The target was a bacterial PIN domain-containing protein. Its binding site combined several helices with a proline-rich loop, presenting nonpolar side chains among charged ones.

Target sequence: MKLLLDTHVWLWAVLAPERIATTARQAIEDPHNTLLISAASAWEISVKHASGKLPLPEQPEVLVPRAIAALDAIELPVTARHAISSAALPYHHRDPFDRLLVAQALCEGAALVTVDELLTRYSATLLWAGS

The starting design was a 94-residue minibinder: MSPKLREKLELIVNSGLFDVLNGDGPEEEIVDTTIRRLVRAAPAGDGIEVAKVLRVEFRRFMETERPPGAAESSRKAERFFDAALAKLREAAAA

Here is the predicted structure of the unmutated complex.
Amino acid sequence: MKLLLDTHVWLWAVLAPERIATTARQAIEDPHNTLLISAASAWEISVKHASGKLPLPEQPEVLVPRAIAALDAIELPVTARHAISSAALPYHHRDPFDRLLVAQALCEGAALVTVDELLTRYSATLLWAGS
Amino acid sequence: MSPKLREKLELIVNSGLFDVLNGDGPEEEIVDTTIRRLVRAAPAGDGIEVAKVLRVEFRRFMETERPPGAAESSRKAERFFDAALAKLREAAAA
Repeated sequence: MKLLLDTHVWLWAVLAPERIATTARQAIEDPHNTLLISAASAWEISVKHASGKLPLPEQPEVLVPRAIAALDAIELPVTARHAISSAALPYHHRDPFDRLLVAQALCEGAALVTVDELLTRYSATLLWAGS
Repeated sequence: MSPKLREKLELIVNSGLFDVLNGDGPEEEIVDTTIRRLVRAAPAGDGIEVAKVLRVEFRRFMETERPPGAAESSRKAERFFDAALAKLREAAAA
């Protein structure tokens, strides 16, 4: 099964795995699942780090490739289709990064692994990572 | 030390530093947990190599330019790395 990890989930999977619910952590560790990390998540942490809202132990340009390698994940680029689809989504969630992740999950047939309850209002398949 | 082991040790260090930077619990408990993970991951007798990883990561963090308002991150990192190196020396002396 394809699992698209939202920004907090893959960051925690590398840096604070105990914060992820056991069921989601087991799904992330299951070798039958394919892990996807979106370029949109790389953009999100870079913006938040640059503004001081997200202290990181390493700069995003070092942390992101390290996380992809550590999780044996596939980087998911943002395509025009993803971007256009995200604009058509209802504004249940104001954060454009989260709406883009939902659109990518729908386009790619992936389950979105998330801790954000607001994303339950979209039609994407969700795997809850909140404890 | 293999490149894979070095990367694993670096991630353990950065996990502890991440928790300290974000105020995610008592700093002494974070340091203790980090040292236990490092010792468990490293082969017996590699305390010198673990200390090298800590010093390299400390230098890298302190030499990196940070956004305005991140001065407290430098103080938290300094406390974390000083305590971790001290605890590693204590473990080696036992």

All structures and outcomes described here were predicted by computation, and none was checked in an experiment.

At the start, binder helix 1 laid S15, L17 and F18 across a patch formed by the target's L15, L56 and P57, while helix 3 met the loop around P57 and Q59. Salt bridges reached the target's E18, R19 and R66. This design served as the current lead until another scored above it.

The first design carried F61W, in helix 3, and scored below the current lead. F61 had rested on the target's P57. The larger tryptophan gave no reliable binding arrangement, so its contacts could not explain the drop.

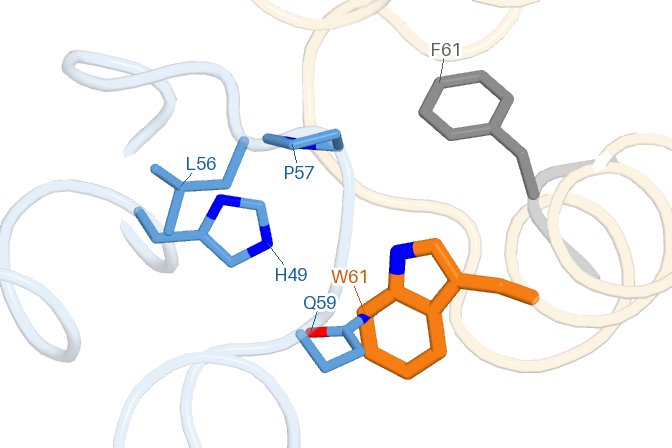
F61W overlaid on the earlier pose, with the old side chain gray, the new one orange and target residues H49, L56, P57 and Q59 blue. The close-ups each come from a single predicted structure, whose polar contacts are dashed; the discussion ignores those that don't recur across predictions.

N14W, in helix 1, also scored below the lead. The asparagine had touched the target's P57 and E58 and hydrogen-bonded to E58. The variant's placement was uncertain, but a bulky indole may have been unable to reproduce that compact polar contact.

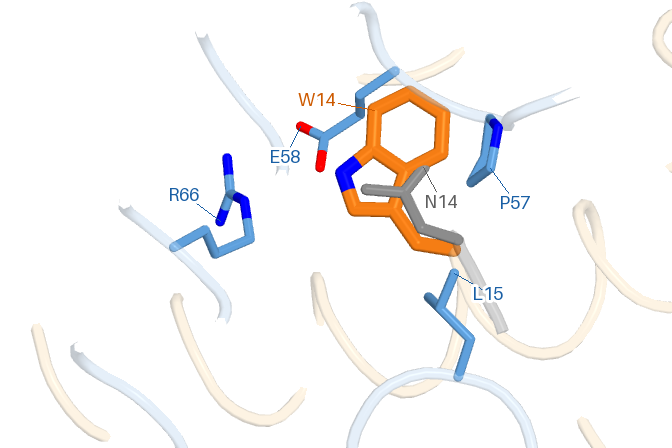
N14W overlaid near target P57, E58 and R66.

With N22F, at the end of helix 1, the design scored below the lead. N22 had only grazed the target's P55. An aromatic ring can stack on proline, yet no dependable complex emerged, leaving the cause open.

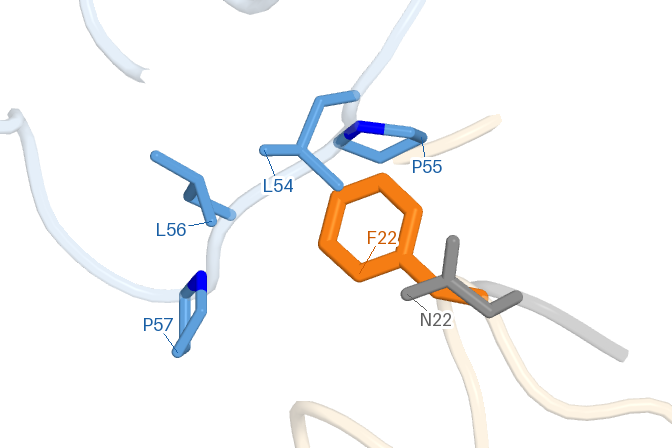
N22F overlaid near target L54, P55, L56 and P57.

E10D and R60K together scored about level with the lead and were not kept. Binder E10 had formed a salt bridge with the target's R66, while R60 sat near that same positive charge. Both changes preserved charge, which may explain the tie, though the new contacts were unresolved.

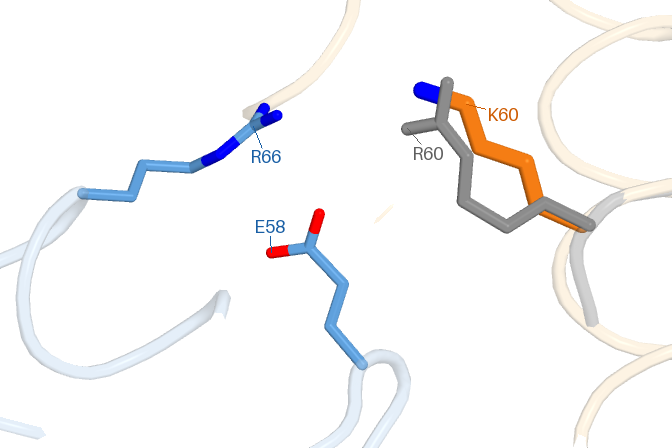
R60K beside target E58 and R66.

Pairing F18I with E65D gave a score below the lead. F18 had covered the target's L15, L56 and P57, and E65 had made a backbone hydrogen bond with the target's Q59. Losing the broad ring plausibly weakened packing, but the complex was uncertain and neither change was isolated.

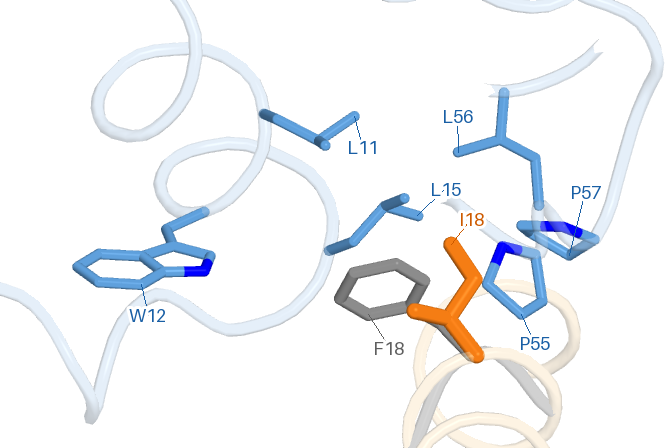
F18I overlaid near target L15, L56 and P57.

The design combining D19L and D24E scored far above the lead. In helix 1, D19 had placed a negative charge near the target's E18; leucine removed it and packed against the target's W12. In the following loop, the longer E24 retained the salt bridge to the target's R19, added a backbone hydrogen bond with it and reached W12. Binder F18 also gained contact with W12, while binder L11 left the target's R66. Less repulsion and better burial of the tryptophan probably both helped, although their shares were unknown. This became the current lead, carrying both changes forward.

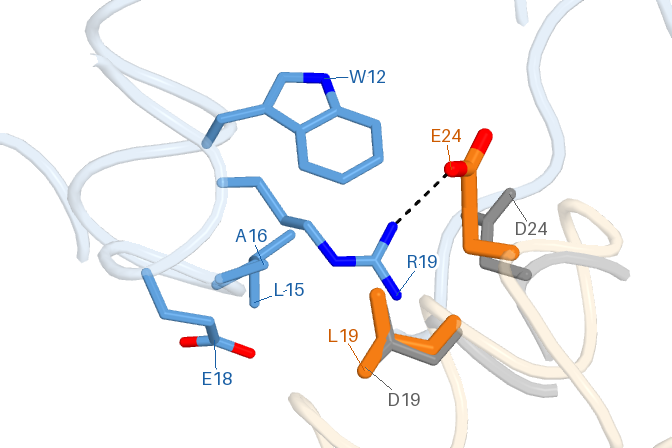
D19L and D24E with target W12, E18 and R19.

On that background, F18I with R60T scored far below the lead. F18 now lay against the target's L11, W12, L15 and P57, whereas R60 merely brushed the target's E58. No trustworthy placement was found, but the smaller, branched isoleucine seemed the likelier cause, being poorly shaped to span that patch.

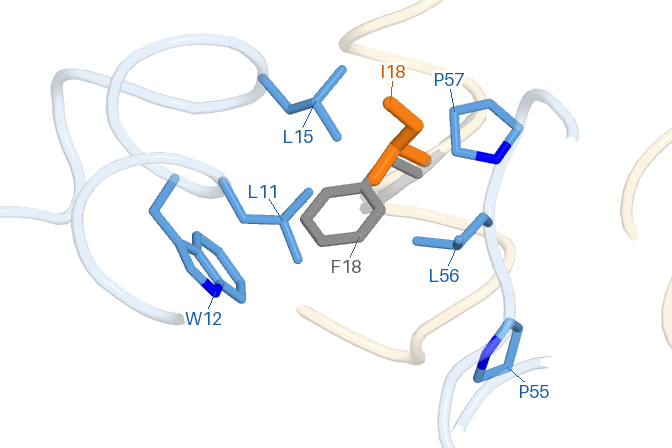
F18I overlaid near target L11, W12, L15 and P57.

E24W plus S73Q scored on a par with the lead, which stayed in place. W24 lay on the target's W12 and R19, giving up the salt bridge and hydrogen bond. Q73, in helix 4, settled on the target's P55, which serine had scarcely reached, and binder F18 gained the target's A16. Added packing may have offset the lost polar contacts.

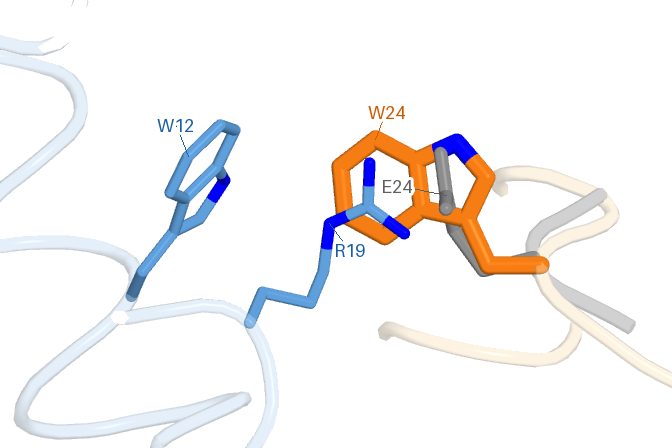
E24W against target W12 and R19.

F18K and R60Q produced a design that scored far below the lead. It had no well-defined complex. Since R60 had been peripheral, the probable cost was replacing the ring of F18 with a charged lysine on a nonpolar surface.

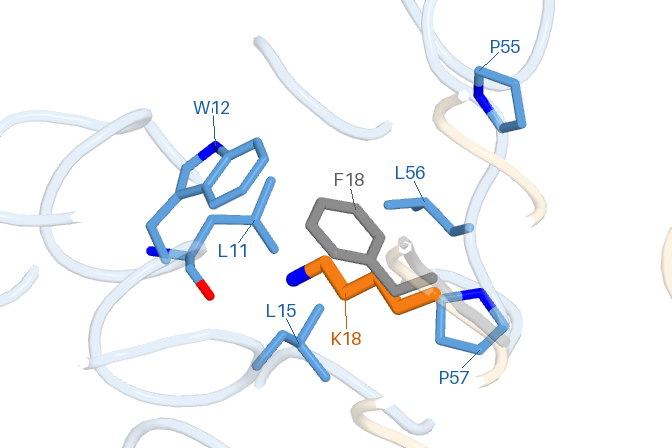
F18K overlaid near target L11, W12, L15 and P57.

Combined instead with F61Y, F18K again scored far below the lead. Both phenylalanines had touched the target's P57, and their replacements could not be placed reliably. The shared lysine pointed to position 18, leaving the effect of tyrosine's hydroxyl unknown.

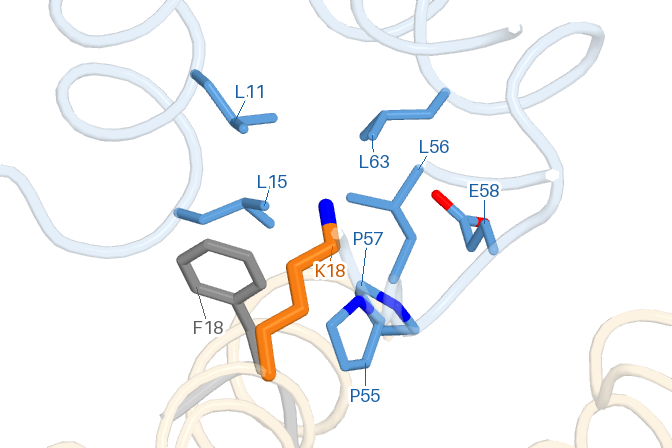
F18K overlaid near target L11, L15, L56 and P57.

F61L alone scored below the lead. Unlike phenylalanine on the target's P57, leucine held no consistent contact, and binder N22 also lost its packing on the target's P55. Being hydrophobic was apparently insufficient here without the reach of a ring.

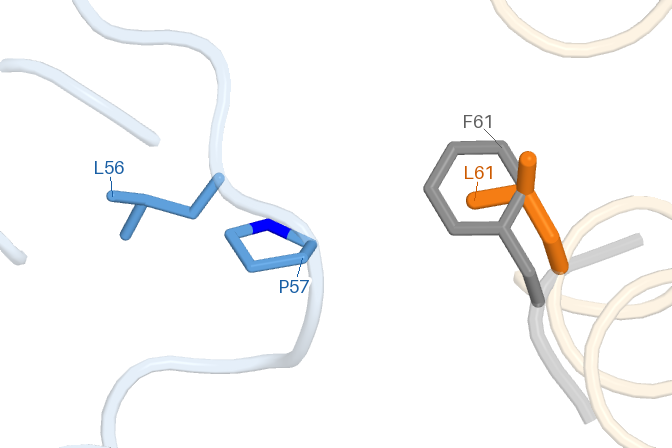
F61L beside target L56 and P57.

Next, N14F with R60N scored far below the lead. Phenylalanine could not supply the side-chain hydrogen bonding of N14, whose partner had been the target's E58. That loss may have outweighed any effect at the marginal R60, though the new arrangement remained unclear.

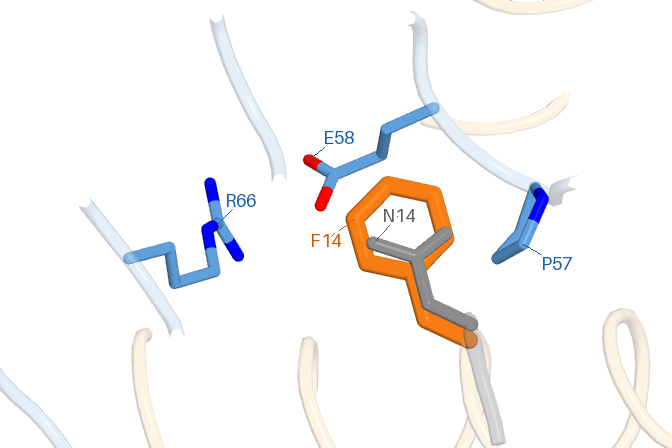
N14F overlaid near target P57, E58 and R66.

E65Y and R66P, where binder helix 3 ran into a loop, scored about the same as the lead and were set aside. Y65 exchanged a backbone hydrogen bond with the target's Q59 for packing on the target's H49, while proline lost the arginine's faint touch on Q59. Binder T64 switched from packing to a backbone hydrogen bond with Q59, and binder P67 left the target's A50. The gains and losses appeared to cancel.

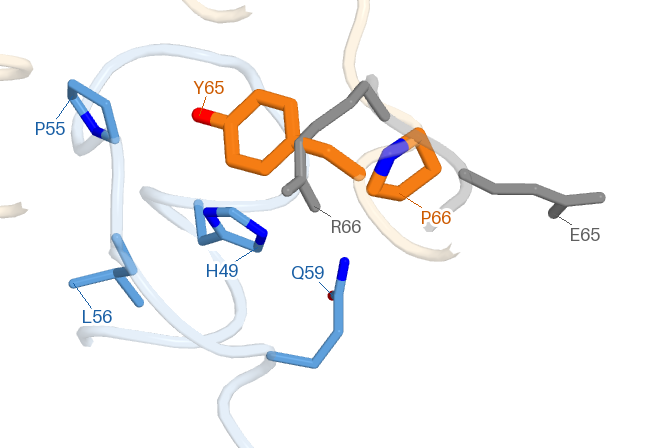
E65Y and R66P with target H49 and Q59.

A design with N14Y and N22L scored below the lead. Y14 still touched the target's P57 and E58 but moved its hydrogen bond from E58 to the target's R66. L22 packed on the target's W12 and P55, forfeiting the hydrogen bond that N22 made to the P55 backbone in this lead. Extra packing seemingly did not repay the loss of the asparagines' original bonds.

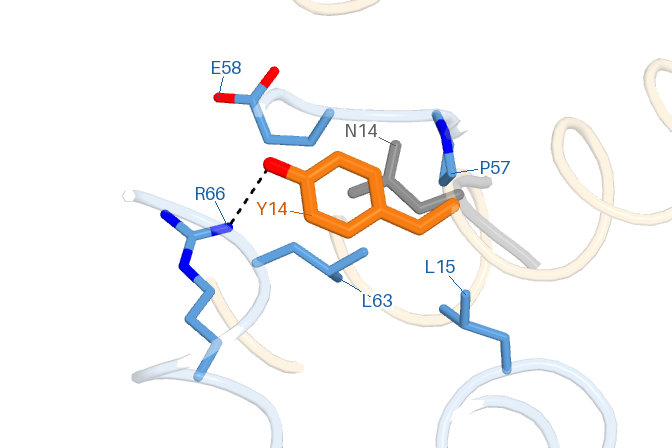
N14Y among target P57, E58 and R66.

L19F together with E24K scored far below the lead. L19 and E24 had both contacted the target's W12, and no convincing complex formed after their replacement. Lysine would face the target's R19 with like charge, and phenylalanine might crowd W12; either could have contributed.

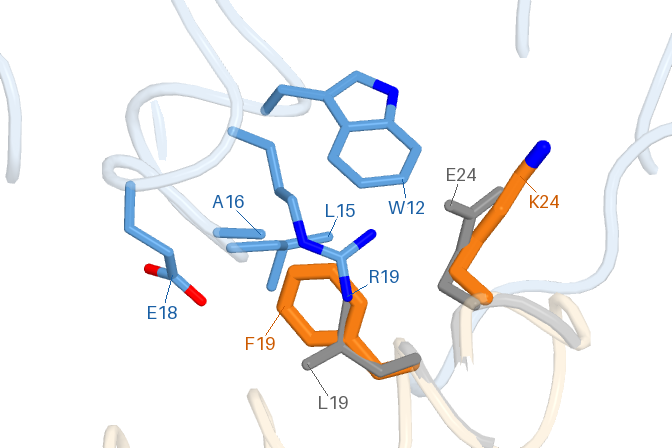
L19F and E24K overlaid near target W12, E18 and R19.

Changing helix 1 with E10D and L17R also gave a score far below the lead. E10 had paired with the target's R66, and L17 had rested on the target's P57. The new contacts were uncertain, but E10D had been tolerated in an earlier pair, making a charged arginine against proline the stronger suspect.

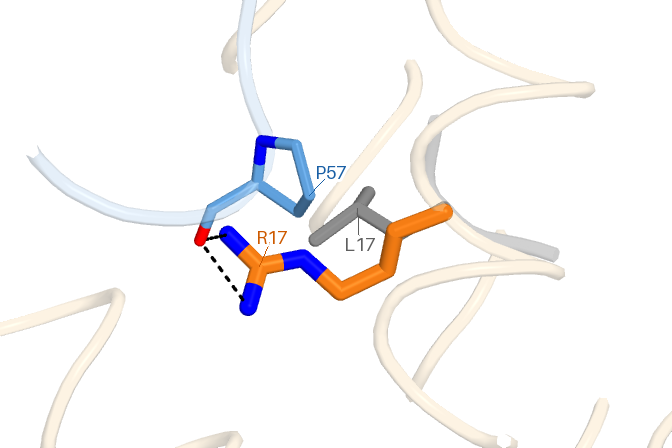
L17R beside target P57.

F61W, now made alongside L19 and E24, scored far above the lead and was kept. Where phenylalanine had touched only the target's P57, the indole spread over H49, L56, E58 and Q59. Binder F58 took up contact with P57, and binder P68 gained the target's S51 and G52. In exchange, binder N14, T64 and P67 lost packing on the target's E58, Q59 and A50, respectively. The same change had scored below the starting design, suggesting that the larger ring paid off only once the region around the target's W12 was better anchored.

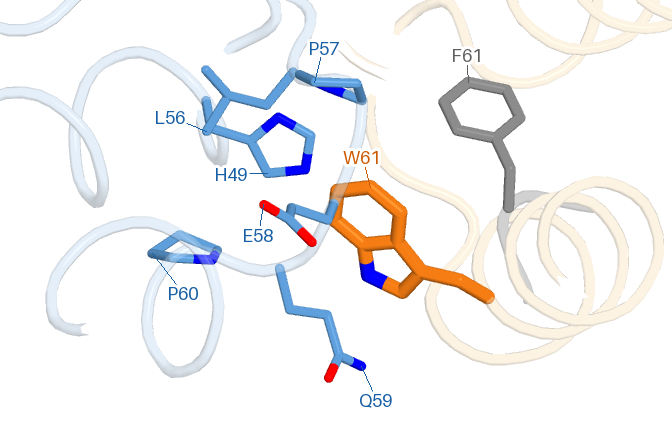
F61W with target H49, L56, P57, E58 and Q59, the old binder overlaid on the new pose.

The best design thus carried D19L, D24E and F61W, and scored far above the start with a confidently predicted interface: MSPKLREKLELIVNSGLFLVLNGEGPEEEIVDTTIRRLVRAAPAGDGIEVAKVLRVEFRRWMETERPPGAAESSRKAERFFDAALAKLREAAAA

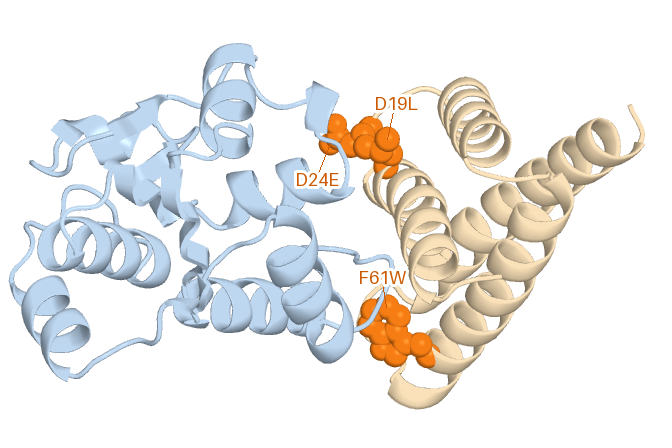
The final complex, with the target pale blue, the binder pale orange and the side chains changed from the start as orange spheres.

For this target, the predictions favored two aromatic anchors: binder F18 on the target's L11, W12, L15 and P57, and binder W61 against H49 and the adjoining loop. W61 helped only in the company of leucine at 19, which removed an acid near the target's E18, and glutamate at 24, which paired with the target's R19. Around these, the preferred binder kept nonpolar L17 on the target's P57, small hydrogen-bonding asparagines at 14 and 22, and salt bridges from E10 and R37 to the target's R66 and E18.

The predictions disfavored designs with isoleucine or lysine at binder position 18, aromatics at 14, large nonpolar residues at 22, leucine at 61, arginine at 17, or phenylalanine at 19 paired with lysine at 24. Trading hydrogen bonds for more packing at best left the score about level.